# Editing a nanobody against a HIT domain-containing protein from Nocardia

Target, the Nocardia HIT domain-containing protein: MSPVVHAGDLVLVTHRPADGEWARPGYLFVEPRRHVATLDLLDDAEMVAFARAVRSSMSVLRRVLEPAHVFTFVAGLSVAGVHLHQHIFTRPAGTARDVAWHDADFPGAPRIPASELDALCAELAAVWSADQ

Starting nanobody, numbered sequentially along its chain: QVQLQESGGGLVQPGGSLRLSCAASGFTVSDYNMYWVRQAPEKGLEWVSTIRKKDDDTYYKDSVKGRFTVSRDNAKNTLYLQMNSLKPEDAAQYYCATLRGYNRGTMYRGQGTQVTVSS

Folding the sequences together gives this model.
């Protein structure tokens, strides 16, 4: 169950769900509402909405969590059942230099109790709305 | 030692008002983003409001927007939540909170104060 941060007409923004008792704060997904597998299949209106959602995702993460870095990527897998989604996630200050940039689950990565995730996502959503 | 102590809860009728206080010690409230969160029995923790450090921008959960006002008195190192037009759905244990360092991953909060809304 992925908490919703923003529900647009063409795009949806969610937070990575908790895993058992814990959640990794500051990991968002941007996806189109239409079922497409890859970025090059988006139409112009979808591409604009998608890009703006990525920008807003990075902005609200910076404002709420104050990370050292925000990273983002799309894995361009075109297989049955895969839906396009952009990963947008935070790197806290003080992370060891040998941690790979895409590794959000490294030993010692930040976590919050699962019971606090919905509160974080509601705050992200409110900051998102105020920035519009 | 960082401490947060909430007060001002009580029993109120629907439509009534309460003002919650959160006295902080061991840190300066204006240096941190401060939050009000609440928890009703057998429910998860719910975010209510944020007041941001430095610029004092405020944010509210949609269901309380226009009814609740968060504020800060820096001279008293105290956070407030003015709650107007209270509804039964607002009944909960209310906590003020801050996140002490992103790497810790846990909200630091007080013991809370109970708000009960009944006719």
């Amino acid at each position: 169950m992925s908490p919703v941060v923003h529900a647009g007409d063409l795009v949806l923004v969610t937070h990575r769900p908790a895993d058992g008792e814990w959640a990794r704060p500051g990991y968002l997904f941007v996806e189109p509402r239409r079922h497409v597998a890859t970025l090059d299949l988006l139409d112009d209106a979808e591409m604009v909405a998608f890009a703006r959602a990525v920008r807003s995702s990075m902005s609200v993460l910076r404002r709420v969590l104050e990370p050292a870095h925000v990273f983002t990527f799309v894995a361009g897998l075109s297989v049955a059942g895969v839906h396009l989604h952009q990963h947008i996630f935070t790197r806290p200050a003080g992370t060891a230099r040998d941690v790979a940039w895409h590794d959000a689950d490294f030993p010692g990565a930040p976590r919050i109790p699962a019971s606090e995730l919905d509160a974080l996502c509601a705050e992200l959503a409110a900051v998102w709305s105020a920035d519009q | 030692q960082v401490q947060l102590q909430e007060s001002g809860g009580g029993l109120v009728q629907p439509g009534g008002s309460l003002r919650l206080s959160c006295a902080a010690s061991g840190f300066t409230v204006s240096d941190y983003n401060m939050y009000w969160v609440r928890q009703a029995p057998e429910k998860g923790l719910e975010w209510v409001s944020t007041i941001r450090k430095k610029d004092d921008d405020t944010y509210y959960k949609d269901s309380v927007k226009g009814r609740f006002t968060v504020s800060r008195d820096n001279a008293k190192n105290t956070l407030y939540l003015q709650m107007n037009s209270l509804k039964p759905e607002d009944a909960a244990q209310y906590y003020c909170a801050t996140l002490r360092g992103y790497n810790r991953g846990t909200m630091y909060r007080g013991q809370g104060t109970q708000v009960t809304v009944s006719s």

All structures here were modelled, and every binding outcome is a prediction drawn from them rather than a measurement.

## 1. Arg52Trp

Arg52Trp was predicted to underperform the starting nanobody, which remained the template. In the binder's CDR2, Arg52 had formed a salt bridge with target Glu66, and had leaned against target Arg63 and hydrogen-bonded to its backbone despite their like charges. The variant had no reliable pose, possibly because the indole was too bulky for this spot.

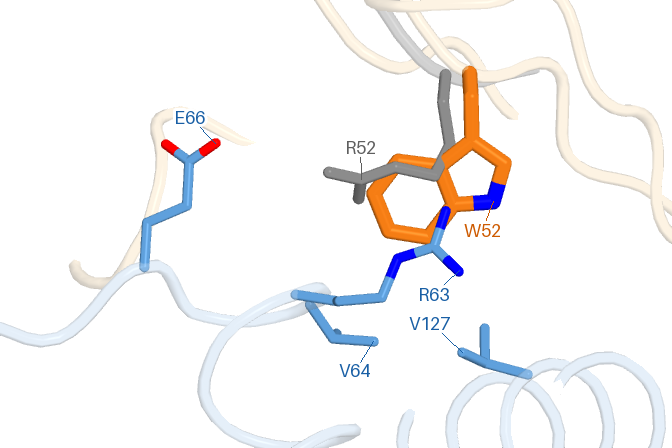
Arg52Trp, with the old side chain in gray, the new one in orange, and target Arg63, Val64, Glu66 and Val127 in blue. Throughout, dashed lines are the polar contacts of just the one model drawn; the text follows the consensus of the predictions, so the two can differ.

## 2. Asn33Arg

For Asn33Arg, the model indicated impaired binding. Asn33 in CDR1 had only grazed target Arg63, Val64 and Glu66, and with arginine there the binder could not be placed with confidence. A long, positive side chain may have crowded or repelled target Arg63.

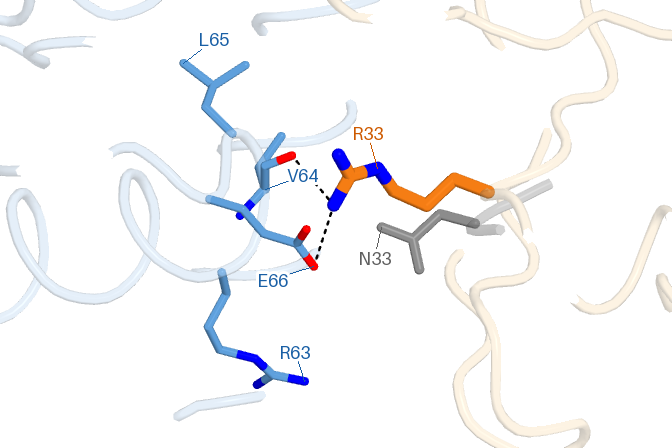
Asn33Arg beside target Arg63, Val64, Leu65 and Glu66.

## 3. Asp55Gly

For the Asp55Gly variant, the predicted strength of binding shrank. The edit removed a CDR2 carboxylate that had paired with Arg63 on a target helix, and no dependable pose emerged. Losing that salt bridge was the likely cause.

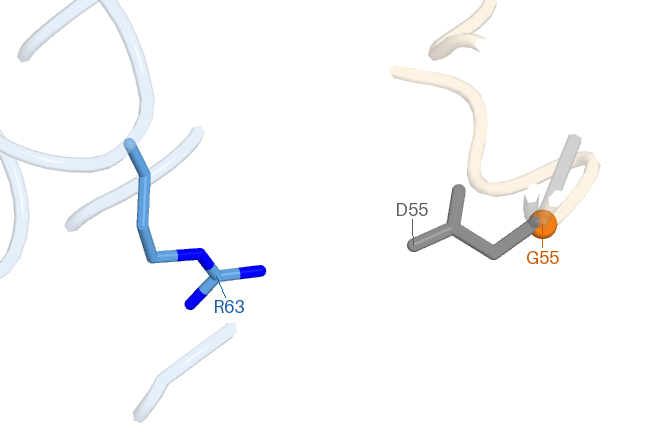
Asp55Gly beside target Arg63.

## 4. Asp55Ser

Introducing Asp55Ser lowered the binder's expected affinity, and the pose was again uncertain. Serine is polar and less flexible than glycine, but it cannot form a salt bridge with target Arg63 either. Together, the two variants suggested that the negative charge was what mattered.

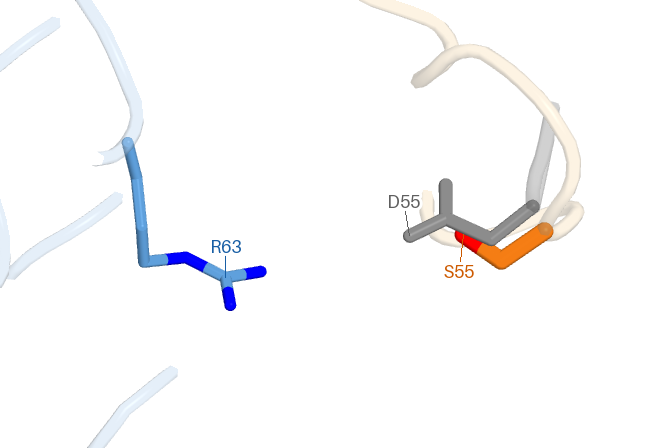
Asp55Ser with target Arg63.

## 5. Arg52Phe

The model suggested that Arg52Phe left affinity higher than before, and this variant became the template. Position 52 gave up its salt bridge with target Glu66 and its backbone hydrogen bond, and the new ring settled against target Arg63, Val64 and Val127. Binder Tyr59 also gained packing against target Arg63. Phenylalanine probably relieved charge repulsion and covered a nonpolar patch between helices without tryptophan's bulk.

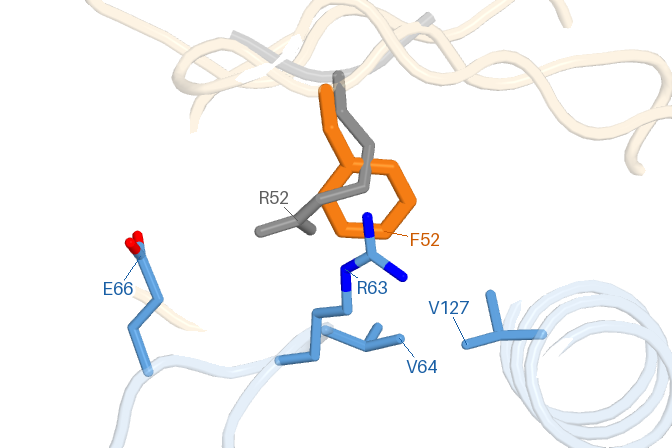
Arg52Phe among target Arg63, Val64, Glu66 and Val127.

## 6. Gly101Met

Gly101Met roughly matched the template in predicted binding and was not kept. Gly101 in CDR3 had made no lasting contact, whereas methionine reached target Leu65 and Glu66. The contacts did not explain why this added packing brought no gain.

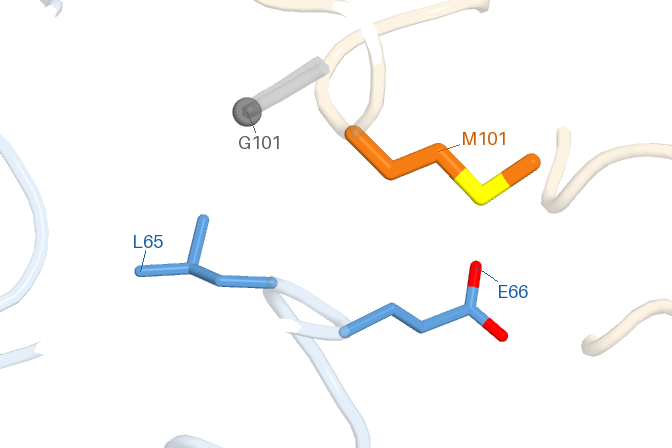
Gly101Met near target Leu65 and Glu66.

## 7. Thr50Gly

Modelling of Thr50Gly gave severely impaired binding. Thr50 in CDR2 had both hydrogen-bonded to and rested against Glu123 on a target helix. Glycine has no side chain for either role, and the lack of a credible pose suggested that the threonine helped to anchor the binder.

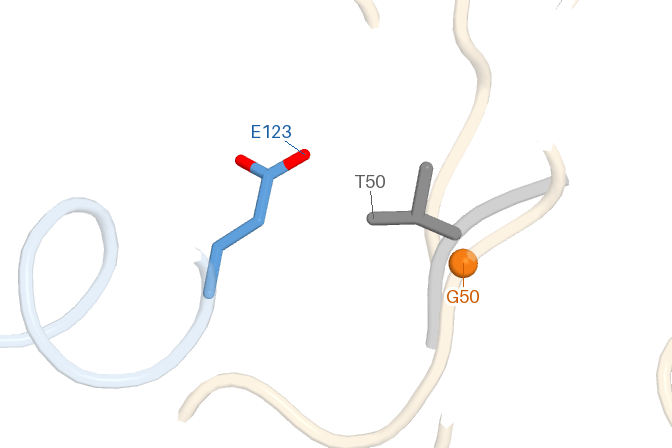
Thr50Gly beside target Glu123.

## 8. Arg100Ile

With Arg100Ile, computed binding weakened. In the template, Arg100 of CDR3 had formed a salt bridge with target Glu123, while isoleucine found no steady partner. This pointed to a benefit from positive charge near that glutamate.

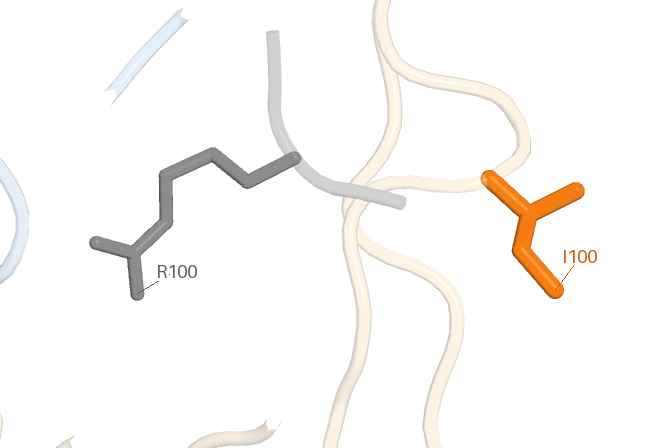
Arg100Ile, with the old binder laid onto the new pose and no target residue close enough to draw.

## 9. Arg104Lys

Introducing Arg104Lys raised the predicted affinity, and the edit joined Phe52 in the template. Neither the arginine nor the lysine at this CDR3 position touched the target consistently, and both are positively charged. The contacts left the gain unexplained.

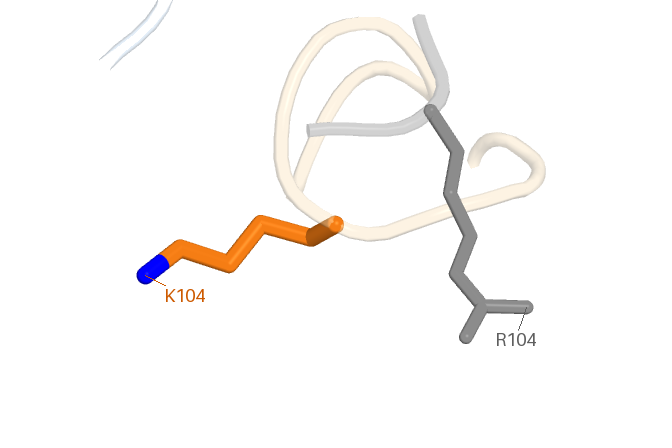
Arg104Lys, with the old binder overlaid on the new pose and no target residue near enough to show.

## 10. Tyr35Asp

According to the model, Tyr35Asp left affinity far lower than before. The ring of Tyr35 in CDR1 had lain against target Glu123, and aspartate put a negative charge beside that carboxylate instead. The salt bridge from binder Arg100 to the same glutamate also disappeared. Repulsion and lost packing probably both contributed.

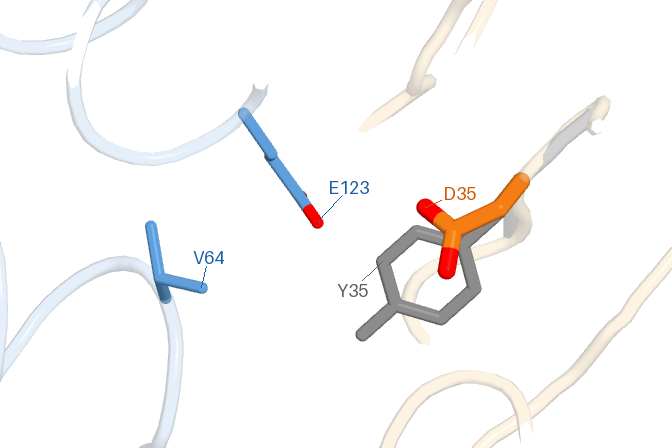
Tyr35Asp with target Val64 and Glu123.

## 11. Asn103Glu

Asn103Glu was predicted to perform about as well as the template, which stayed unchanged. Asn103 in CDR3 had rested on target Pro92, while glutamate only brushed target Pro92, Ala93 and Pro110. The asparagine's contact with this loop seemed to contribute little.

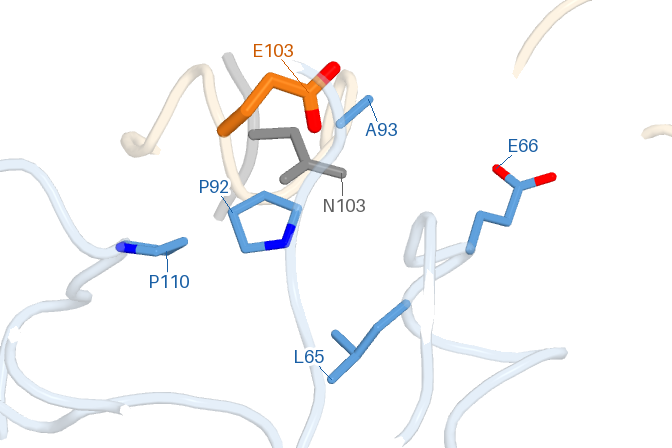
Asn103Glu near target Leu65, Glu66, Pro92, Ala93 and Pro110.

## 12. Asp57Tyr

For Asp57Tyr, the model returned greatly impaired binding. Asp57 had been the second CDR2 carboxylate paired with target Arg63, and the variant yielded no trustworthy pose. Binder Asp55 apparently could not compensate, although the lost charge and the added bulk could not be told apart as causes.

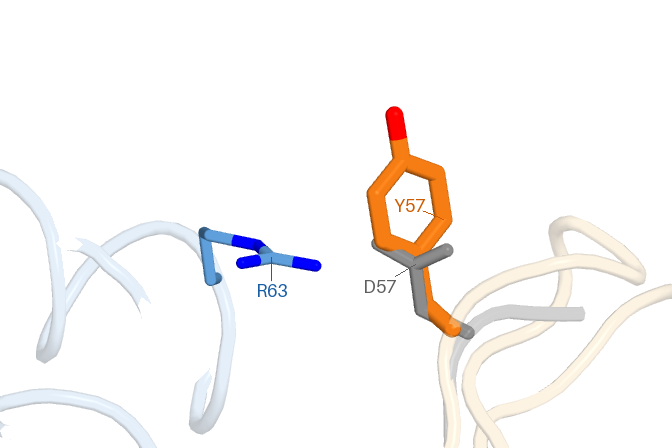
Asp57Tyr beside target Arg63.

## 13. Phe52Arg

For the Phe52Arg reversion, the expected strength of binding fell. Arginine again hydrogen-bonded to the backbone of target Arg63 and lay against that residue, but the like charges were close once more and the packing with target Val64 and Val127 was gone. The original salt bridge to target Glu66 did not return.

Binder Thr50 also lost its packing against target Glu123, and binder Tyr59 lost a hydrogen bond to target Asp131. The result supported a neutral ring of moderate size at position 52.

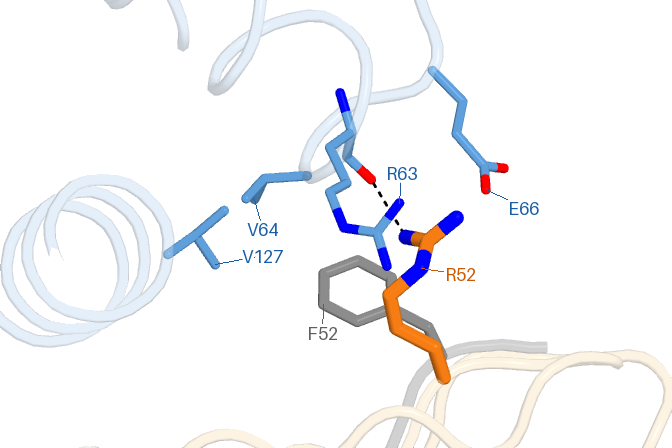
Phe52Arg among target Arg63, Val64, Glu66 and Val127.

## 14. Phe52Trp

Introducing Phe52Trp sharply lowered the modelled affinity. Where phenylalanine had fitted against target Arg63, Val64 and Val127, tryptophan gave no convincing pose. It had now fared poorly in two templates, which suggested a size limit at this site.

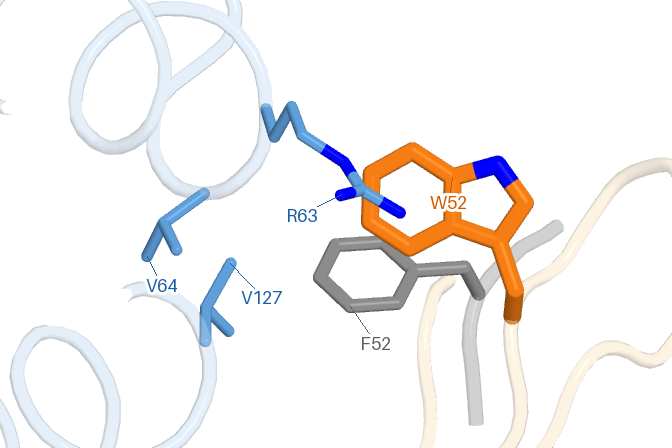
Phe52Trp with target Arg63, Val64 and Val127.

## 15. Lys53Glu

The model suggested that Lys53Glu left affinity much lower than before. Lys53 in CDR2 had formed a salt bridge with Glu66 in a target loop, and after the charge reversal the binder's placement was uncertain. An attraction had presumably become a repulsion.

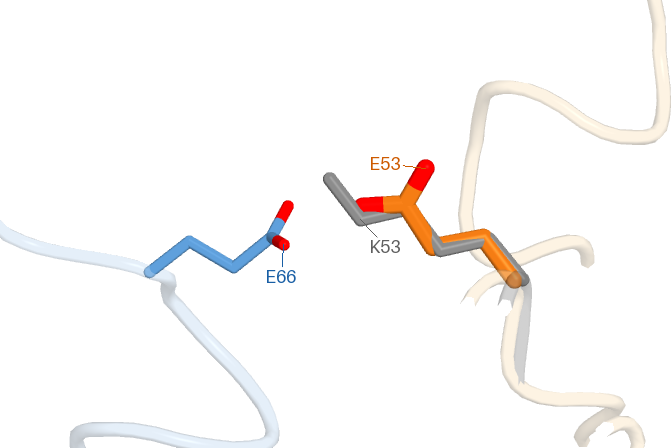
Lys53Glu beside target Glu66, with the variant laid onto the earlier design's pose.

## 16. Leu99Arg

Leu99Arg was predicted to outperform the template by a wide margin and was carried forward. Leu99 in CDR3 had made no persistent contact, whereas arginine formed a salt bridge with target Glu123, replacing the one from binder Arg100. Binder Tyr35 gained a hydrogen bond to the same glutamate.

Further away, binder Tyr102 gained packing with target Gly94 and a hydrogen bond to target Thr95, and no longer packed against target Pro25. Binder Tyr59 lost its hydrogen bond to target Asp131. Position 99 may have offered a better approach to the glutamate than position 100, though the accompanying shifts could also have contributed.

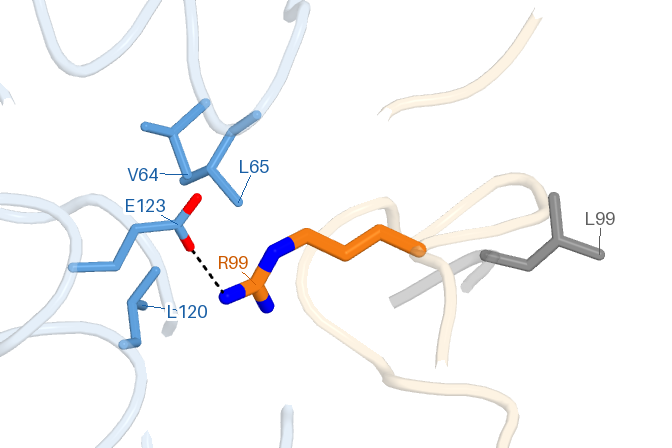
Leu99Arg with target Val64, Leu65, Leu120 and Glu123.

## The final design

The best design was Arg52Phe + Leu99Arg + Arg104Lys. Its interface was modelled with confidence, and it was predicted to bind far better than the starting nanobody.

Final sequence: QVQLQESGGGLVQPGGSLRLSCAASGFTVSDYNMYWVRQAPEKGLEWVSTIFKKDDDTYYKDSVKGRFTVSRDNAKNTLYLQMNSLKPEDAAQYYCATRRGYNKGTMYRGQGTQVTVSS

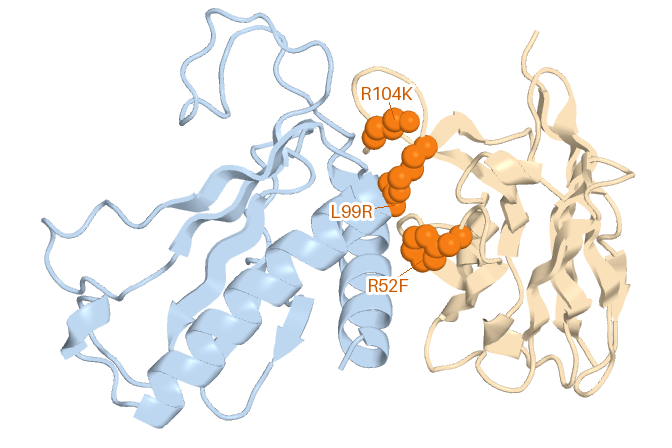
The whole final complex, with the target in pale blue, the binder in pale orange and the side chains that differ from the start as orange spheres.

## What the predictions favored

The predictions favored a binder that complemented three target charges. Target Glu123 was best served by arginine at binder position 99, with hydrogen bonds and packing from Tyr35 and Thr50. Target Arg63 called for acidic side chains at both binder positions 55 and 57, and target Glu66 for a positive one at position 53.

At binder position 52, phenylalanine was preferred over arginine and tryptophan, lying against target Arg63 and Val127. Lysine was preferred over arginine at binder position 104. It touched target Leu65 in the final model, although it had shown no steady contact when introduced.

Three aromatic binder residues supplied much of the remaining contact, but were never varied. Trp47 lay along the target helix from Ala119 to Ala126, Tyr59 linked target Arg63 with Val127 and Ala130, and Tyr102 sat on the target loops at Pro92 to Thr95 and Pro110.

The predictions disfavored acidic side chains facing target Glu123 or Glu66, and arginine at binder positions 33 or 52 near target Arg63. They also disfavored tryptophan at 52, glycine at 50 and the loss of either Asp55 or Asp57. Extra nonpolar contact at binder position 101 and a negative charge at 103 made little difference to expected binding.